# Design review: a minibinder for TIM50

The target is the FCP1 homology domain of mitochondrial import inner membrane translocase subunit TIM50 from Kluyveromyces lactis.

Target sequence: PYQRPLTLVLSLEDLLVHSEWTQQSGWRTAKRPGVDYFLGYLSQYYEIVLFSSNYMMYAEKIAEKLDPIHAFITYNLFKEHCLYKDGVHIKDLSKLNRDLGKVLIIDTDENSFKLQPENAIYLEPWDGKADDRLLRLIPFLEYL

Starting binder: QPSRRAMTKLEQLLEPMLEEILRNPGSAALAAIRGEPGPDDIQVEFTVEEAERLLAQIRRDAAQ

The predicted pose of the binder on its target:
Amino acid sequence: PYQRPLTLVLSLEDLLVHSEWTQQSGWRTAKRPGVDYFLGYLSQYYEIVLFSSNYMMYAEKIAEKLDPIHAFITYNLFKEHCLYKDGVHIKDLSKLNRDLGKVLIIDTDENSFKLQPENAIYLEPWDGKADDRLLRLIPFLEYL
Amino acid sequence: QPSRRAMTKLEQLLEPMLEEILRNPGSAALAAIRGEPGPDDIQVEFTVEEAERLLAQIRRDAAQ
Repeated sequence: PYQRPLTLVLSLEDLLVHSEWTQQSGWRTAKRPGVDYFLGYLSQYYEIVLFSSNYMMYAEKIAEKLDPIHAFITYNLFKEHCLYKDGVHIKDLSKLNRDLGKVLIIDTDENSFKLQPENAIYLEPWDGKADDRLLRLIPFLEYL
Repeated sequence: QPSRRAMTKLEQLLEPMLEEILRNPGSAALAAIRGEPGPDDIQVEFTVEEAERLLAQIRRDAAQ
């Protein structure tokens, strides 16, 4: 009865949130439509790991706002946990201490998953405009 | 491989935000959002100490 659940590794920037800086408006970060439902629902079926390629001191503040009760996301990983190679930051899934046959990563930057591309779902970076892309991804993730 | 470290687009945007916070510490704690936030906005707040440490880290990495 002690099977480890599947692990879902989620990027942060331009997957779940979108940030812009302008002189007039300052720094603005928007949540993607459906993100709260997405995290809450899928946390029942997956161990969710948030893996940002940004600095911990910045991205952890966003992660706290996405899951303030610490109920959905099991851990957060950051730029400090990436492998830096050939000018890019790679999210090396072999470092998760998990069976890779049970790990899925969703990311908007193909360099992030180039060490395990067979484990990856690429999504185009979110531009901050309303969409339903996260909600449309749920049936695929249920069927796995 | 090249010796210079590349910064992501988001990292390039962080630097001016952190510099603004340090330039205007009394008012800059809320510089991340300059209007009334909407229901889907996330406000990110930095203390002066946090902004200094992160900016120094970013600059150290860019110098590598």

All structures and binding outcomes here are computed predictions, not measurements.

## Round 1

Introduced into the binder, Leu14 to Gln, Pro16 to Ala, Gln43 to Pro and Gln57 to Glu leave predicted affinity about the same, so the starting design stays. Gln14 still lies against target Trp27 and Tyr58 and adds a hydrogen bond to Asn54, while Ala16 hardly reaches target Trp21. Pro43 meets target Lys65, and Glu57 sits near the like charge of target Glu80. Small gains and losses may cancel.

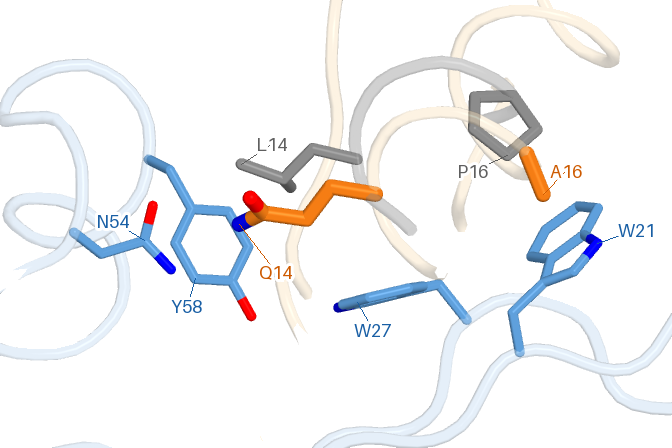
Leu14 to Gln and Pro16 to Ala (old side chains gray, new orange) with target Trp21, Trp27, Asn54 and Tyr58 (blue). These views use one predicted model apiece and draw its polar contacts as dashes; the description keeps to bonds found in a majority of the models.

## Round 2

For the variant with Arg5 to Ser and Met17 to Ile, predicted affinity stays level, and neither mutation is kept. Ser5 removes a positive charge near target Lys79 but gives up contact with Tyr84. Ile17 keeps target Trp21 and loses Trp27, so a shorter hydrophobic side chain appears adequate here.

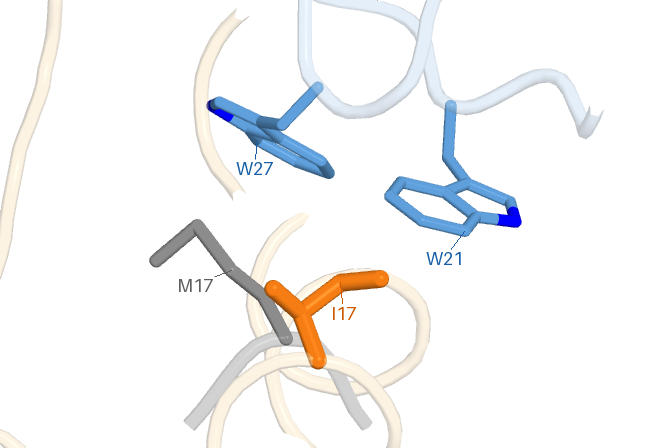
Met17 to Ile beside target Trp21 and Trp27.

## Round 3

Computed for Leu13 to Phe with Met17 to Asp: far weaker binding, and the pair is dropped. Both original residues, in the first helix, rest against target Trp21 and Trp27. The variant cannot be placed reliably, so its contacts are unknown. Crowding by Phe13 or the cost of burying charged Asp17 could be responsible.

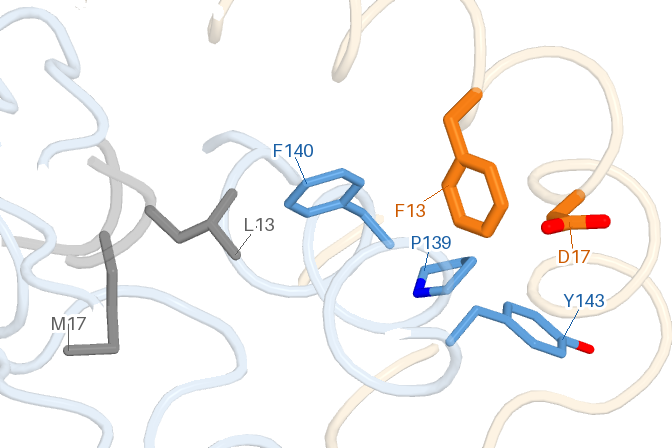
Leu13 to Phe and Met17 to Asp, with the old binder overlaid on the new pose, by target Pro139, Phe140 and Tyr143.

## Round 4

If the binder takes on Ala31 to Glu, Ile42 to Met, Glu50 to Asp and Gln57 to Met, binding is expected to be impaired, so none is kept. Glu31 loses a faint contact with target Trp27. Met42 keeps the backbone bond to target Thr29 but trades packing there for Leu66. Asp50 retains the salt bridge to target Lys61, and binder Met57 stays on target Tyr55. No single mutation can be blamed.

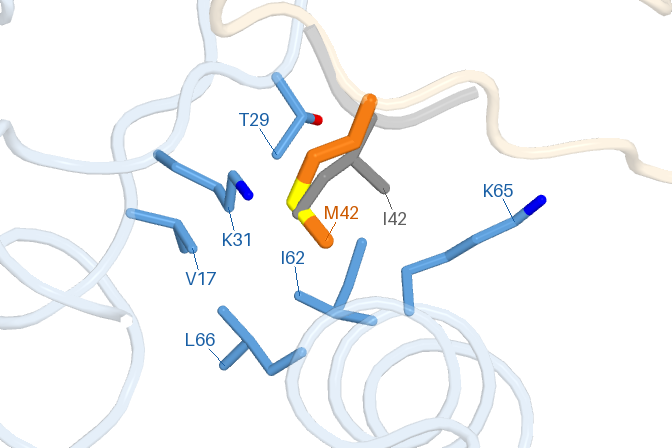
Ile42 to Met among target Val17, Thr29, Lys31, Ile62, Lys65 and Leu66.

## Round 5

Introduced together, Met17 to Phe and Arg53 to Gln conserve predicted affinity and are not carried forward. Phe17 covers target Trp21 and Trp27 as methionine does, and Gln53 stays against target Met57. Binder position 17 seems to accept varied hydrophobic shapes.

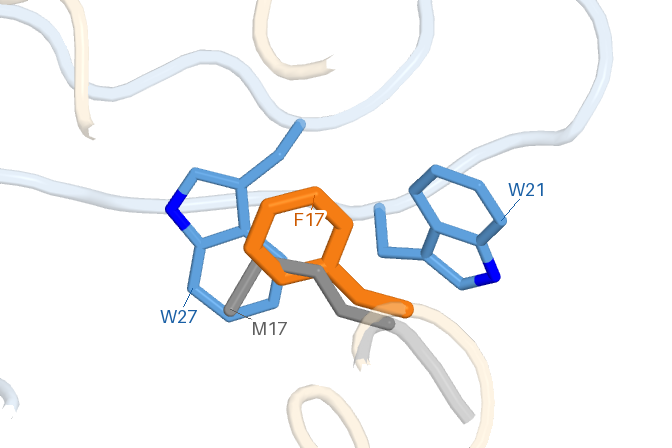
Met17 to Phe beside target Trp21 and Trp27.

## Round 6

For the Asp41 to Glu variant, predicted affinity rises, making it the best design so far. This loop residue keeps its salt bridge with target Arg28 and now also rests against Thr29. The extra methylene probably lets the side chain lie along the target while its charge stays paired.

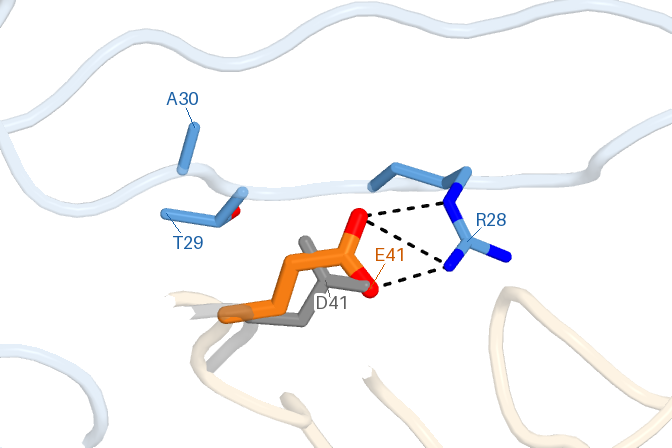
Asp41 to Glu with target Arg28, Thr29 and Ala30.

## Round 7

Computed for Glu41 to Ser: weaker binding, so Glu41 stays. Short, uncharged serine loses the salt bridge to target Arg28 and only grazes Thr29 and Lys31. New backbone hydrogen bonds from the loop to target Trp27 apparently do not compensate.

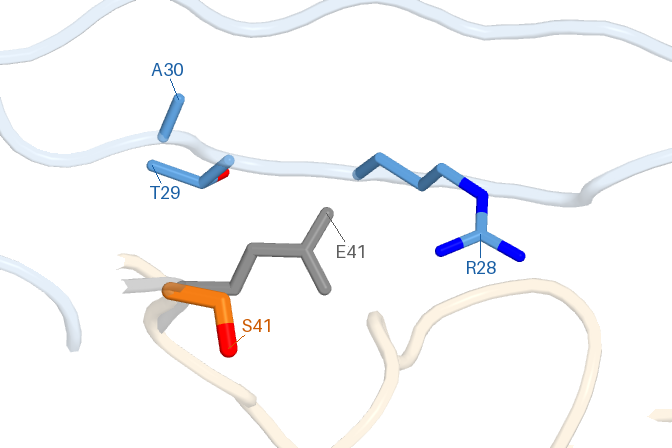
Glu41 to Ser with target Arg28, Thr29 and Ala30.

## Round 8

If the binder takes on Glu11 to Leu, its engagement is predicted to suffer, and the mutation is dropped. From the first helix, Glu11 lies against target Tyr55 and forms a salt bridge with Lys79. Leu11 makes no lasting contact, suggesting that the charge pair holds this side chain in place.

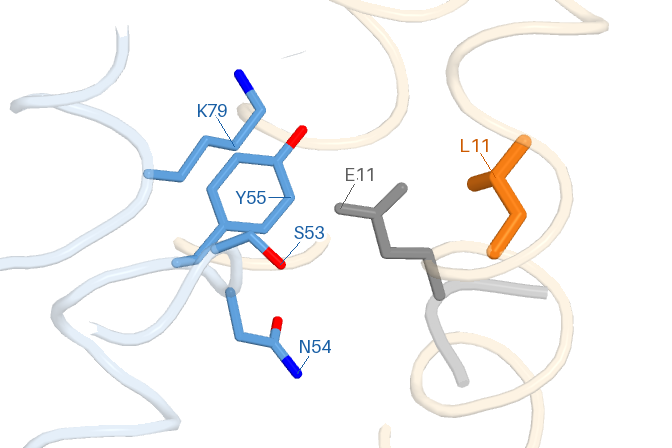
Glu11 to Leu near target Ser53, Asn54, Tyr55 and Lys79.

## Round 9

Introduced into the binder, Gln43 to Pro and Gln57 to Leu conserve modelled affinity, leaving the best design so far unchanged. Either residue at loop position 43 merely brushes target Lys65. In the second helix, Leu57 stays against target Tyr55 and adds a backbone hydrogen bond to it, without evident benefit.

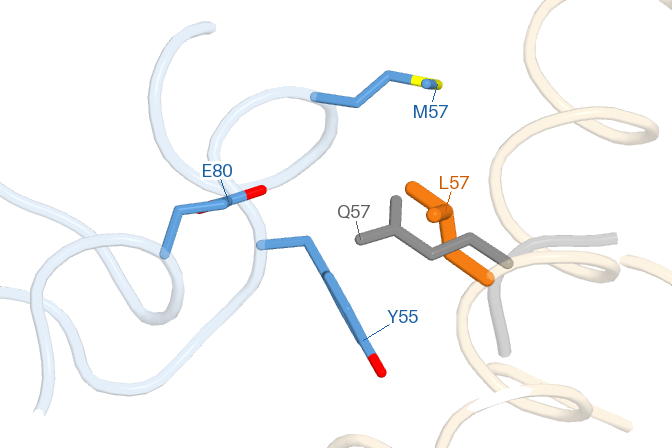
Gln57 to Leu near target Tyr55, Met57 and Glu80.

## Round 10

For the variant with Lys9 to Arg, Leu13 to Asp, Gln43 to Pro and Gln57 to Leu, predicted affinity rises slightly, and all four are carried forward. Lys9 has no stable partner, whereas Arg9 just reaches target Asp14 and Ser19. Asp13 remains against target Trp21 and Trp27. The other two mutations are neutral in round 9, which points to Arg9, Asp13 or the combination. Attraction to target Asp14 is one plausible contributor.

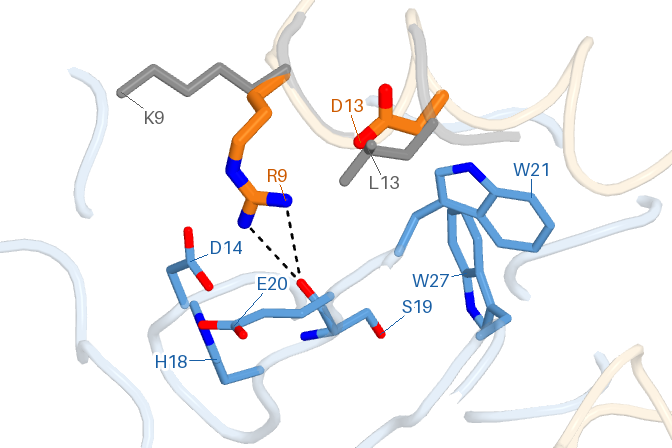
Leu13 to Asp and Lys9 to Arg with target Asp14, His18, Ser19, Glu20, Trp21 and Trp27.

## Round 11

Computed for Ile42 to Leu: essentially unaltered binding, so Ile42 stays. Leucine keeps the backbone bond to target Thr29 and nestles among Thr29, Lys31, Lys65 and Leu66, though it loses Ile62. Either branched hydrophobic residue seems to fill this site.

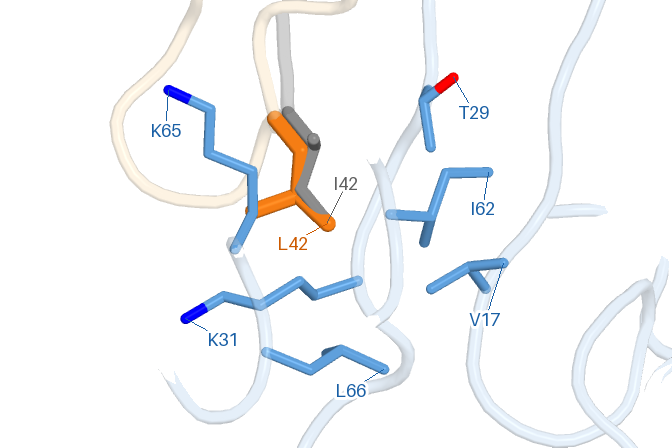
Ile42 to Leu among target Val17, Thr29, Lys31, Ile62, Lys65 and Leu66.

## Round 12

If the binder takes on Ala6 to Pro and Arg53 to Glu, binding is expected to be preserved, and neither is kept. Unlike alanine, Pro6 settles against target Tyr84, Gly87, Val88 and His89, while binder Arg5 leaves Tyr84. Glu53 still contacts target Met57 despite the charge reversal, so charge may matter little there.

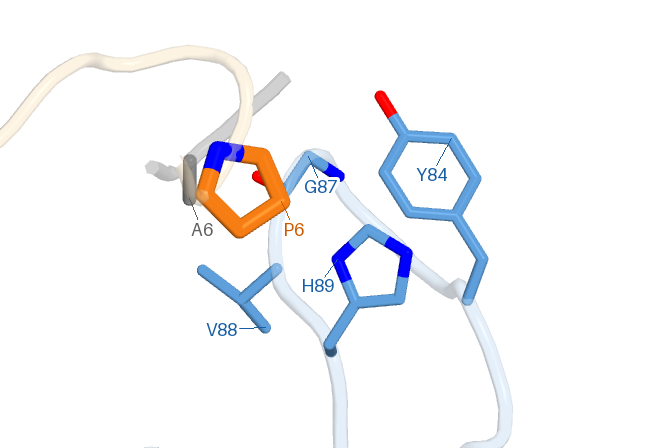
Ala6 to Pro with target Tyr84, Gly87, Val88 and His89.

## Round 13

Introduced into the loop, Glu36 to Lys and Pro43 to Gln conserve predicted affinity and are not adopted. Binder residue 36 bonds to target Arg28 through its backbone, which probably explains why either charge serves. Gln43, like proline, only skims target Lys65.

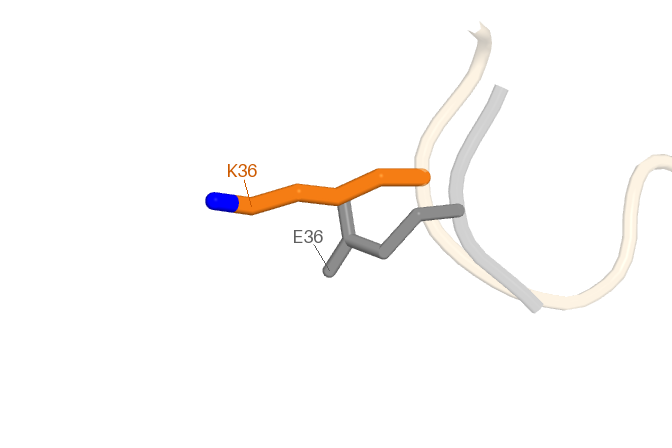
Glu36 to Lys, with no target residue near enough to draw.

## Round 14

For the Glu45 to Trp variant, predicted affinity stays level, and Glu45 remains. This loop position holds target Lys61 through a backbone hydrogen bond that survives the mutation. The large ring finds no packing partner of its own.

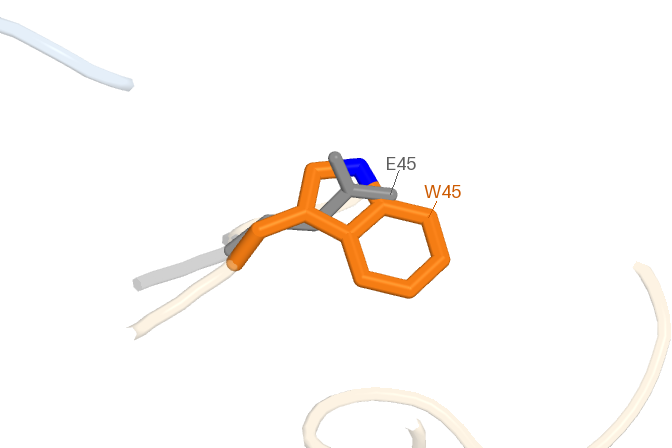
Glu45 to Trp, with no target residue near enough to draw.

## Round 15

Computed for Asp13 to Leu with Leu30 to Ala: slightly tighter binding, and both mutations join the best design so far. Leu13 keeps target Trp27 but loses Trp21, while loop residue 30 has no consistent target contact in either form. Elsewhere, binder Arg9 gains a salt bridge with target Glu20, and binder Glu20 a hydrogen bond to target Gln23. The benefit may therefore be indirect.

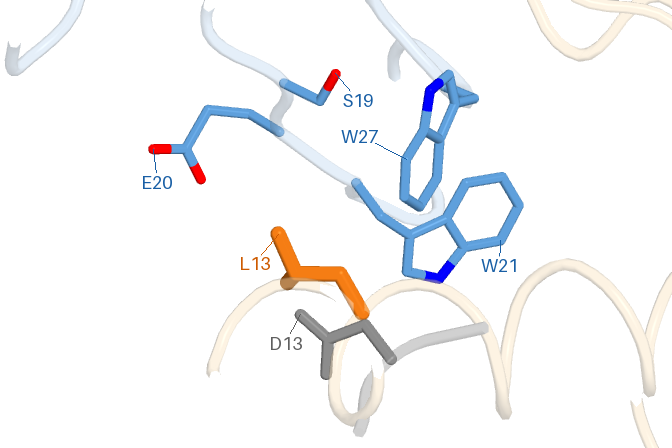
Asp13 to Leu near target Ser19, Glu20, Trp21 and Trp27.

## Round 16

If the binder takes on Leu13 to Asp alone, its engagement is predicted to be preserved, so Leu13 stays. Asp13 touches both target Trp21 and Trp27, while binder Arg9 loses its bridge to target Glu20. Leucine alone thus seems not to explain round 15. Ala30 may contribute, though its contacts do not show how.

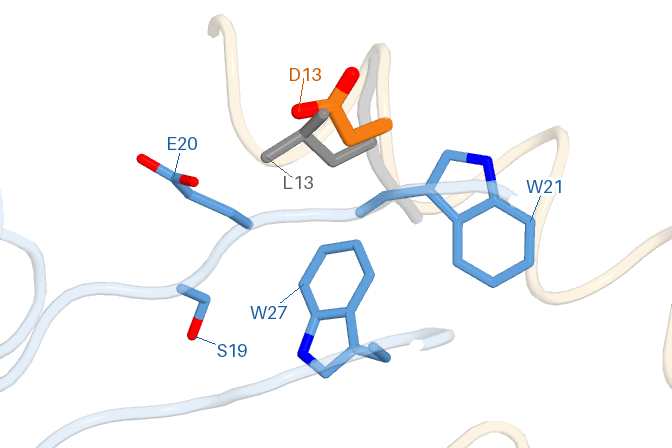
Leu13 to Asp near target Ser19, Glu20, Trp21 and Trp27.

## The final design

The round 15 variant ranks best overall: QPSRRAMTRLEQLLEPMLEEILRNPGSAAAAAIRGEPGPDEIPVEFTVEEAERLLALIRRDAAQ

It differs from the start by Lys9 to Arg, Leu30 to Ala, Asp41 to Glu, Gln43 to Pro and Gln57 to Leu. It is predicted to bind far better than the start, with moderate confidence in the modelled interface.

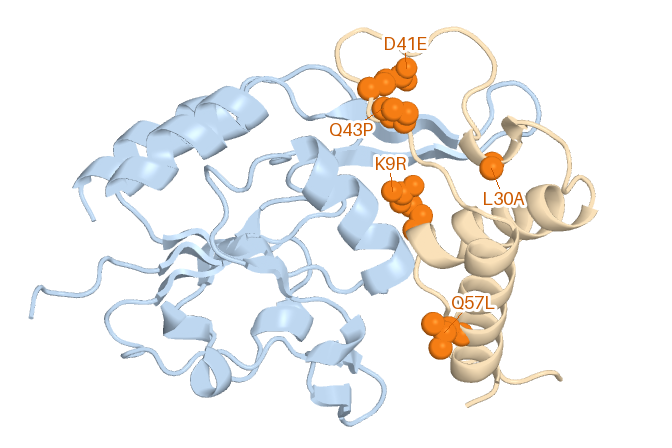
The final complex, with the target pale blue, the binder pale orange and side chains that differ from the start as orange spheres.

## What this target wants

The predictions most clearly favor two binder glutamates that combine a salt bridge with packing: Glu41 with target Arg28 and Thr29, and Glu11 with target Lys79 and Tyr55. Aspartate or serine at 41, or leucine at 11, weakens predicted binding.

The favored models cover the target's aromatic residues with hydrophobic side chains. Binder Leu10, Leu14 and Met17 lie across target Trp21, Trp27 and Tyr58, and binder Leu54, Leu57 and Ile58 gather around target Tyr55. Isoleucine and phenylalanine also appear acceptable at 17, and leucine or aspartate at 13. Arginine at 9, beside target Asp14 and Glu20, may help, though it is not tested alone.

The binder's loop forms backbone hydrogen bonds along target Ser25, Trp27, Thr29 and Lys31, with isoleucine or leucine suiting position 42. The side chains tried at binder positions 36, 43, 45 and 53 seem to matter little. The predictions disfavor the four mutations of round 4 as a set and, most strongly, Phe13 together with Asp17.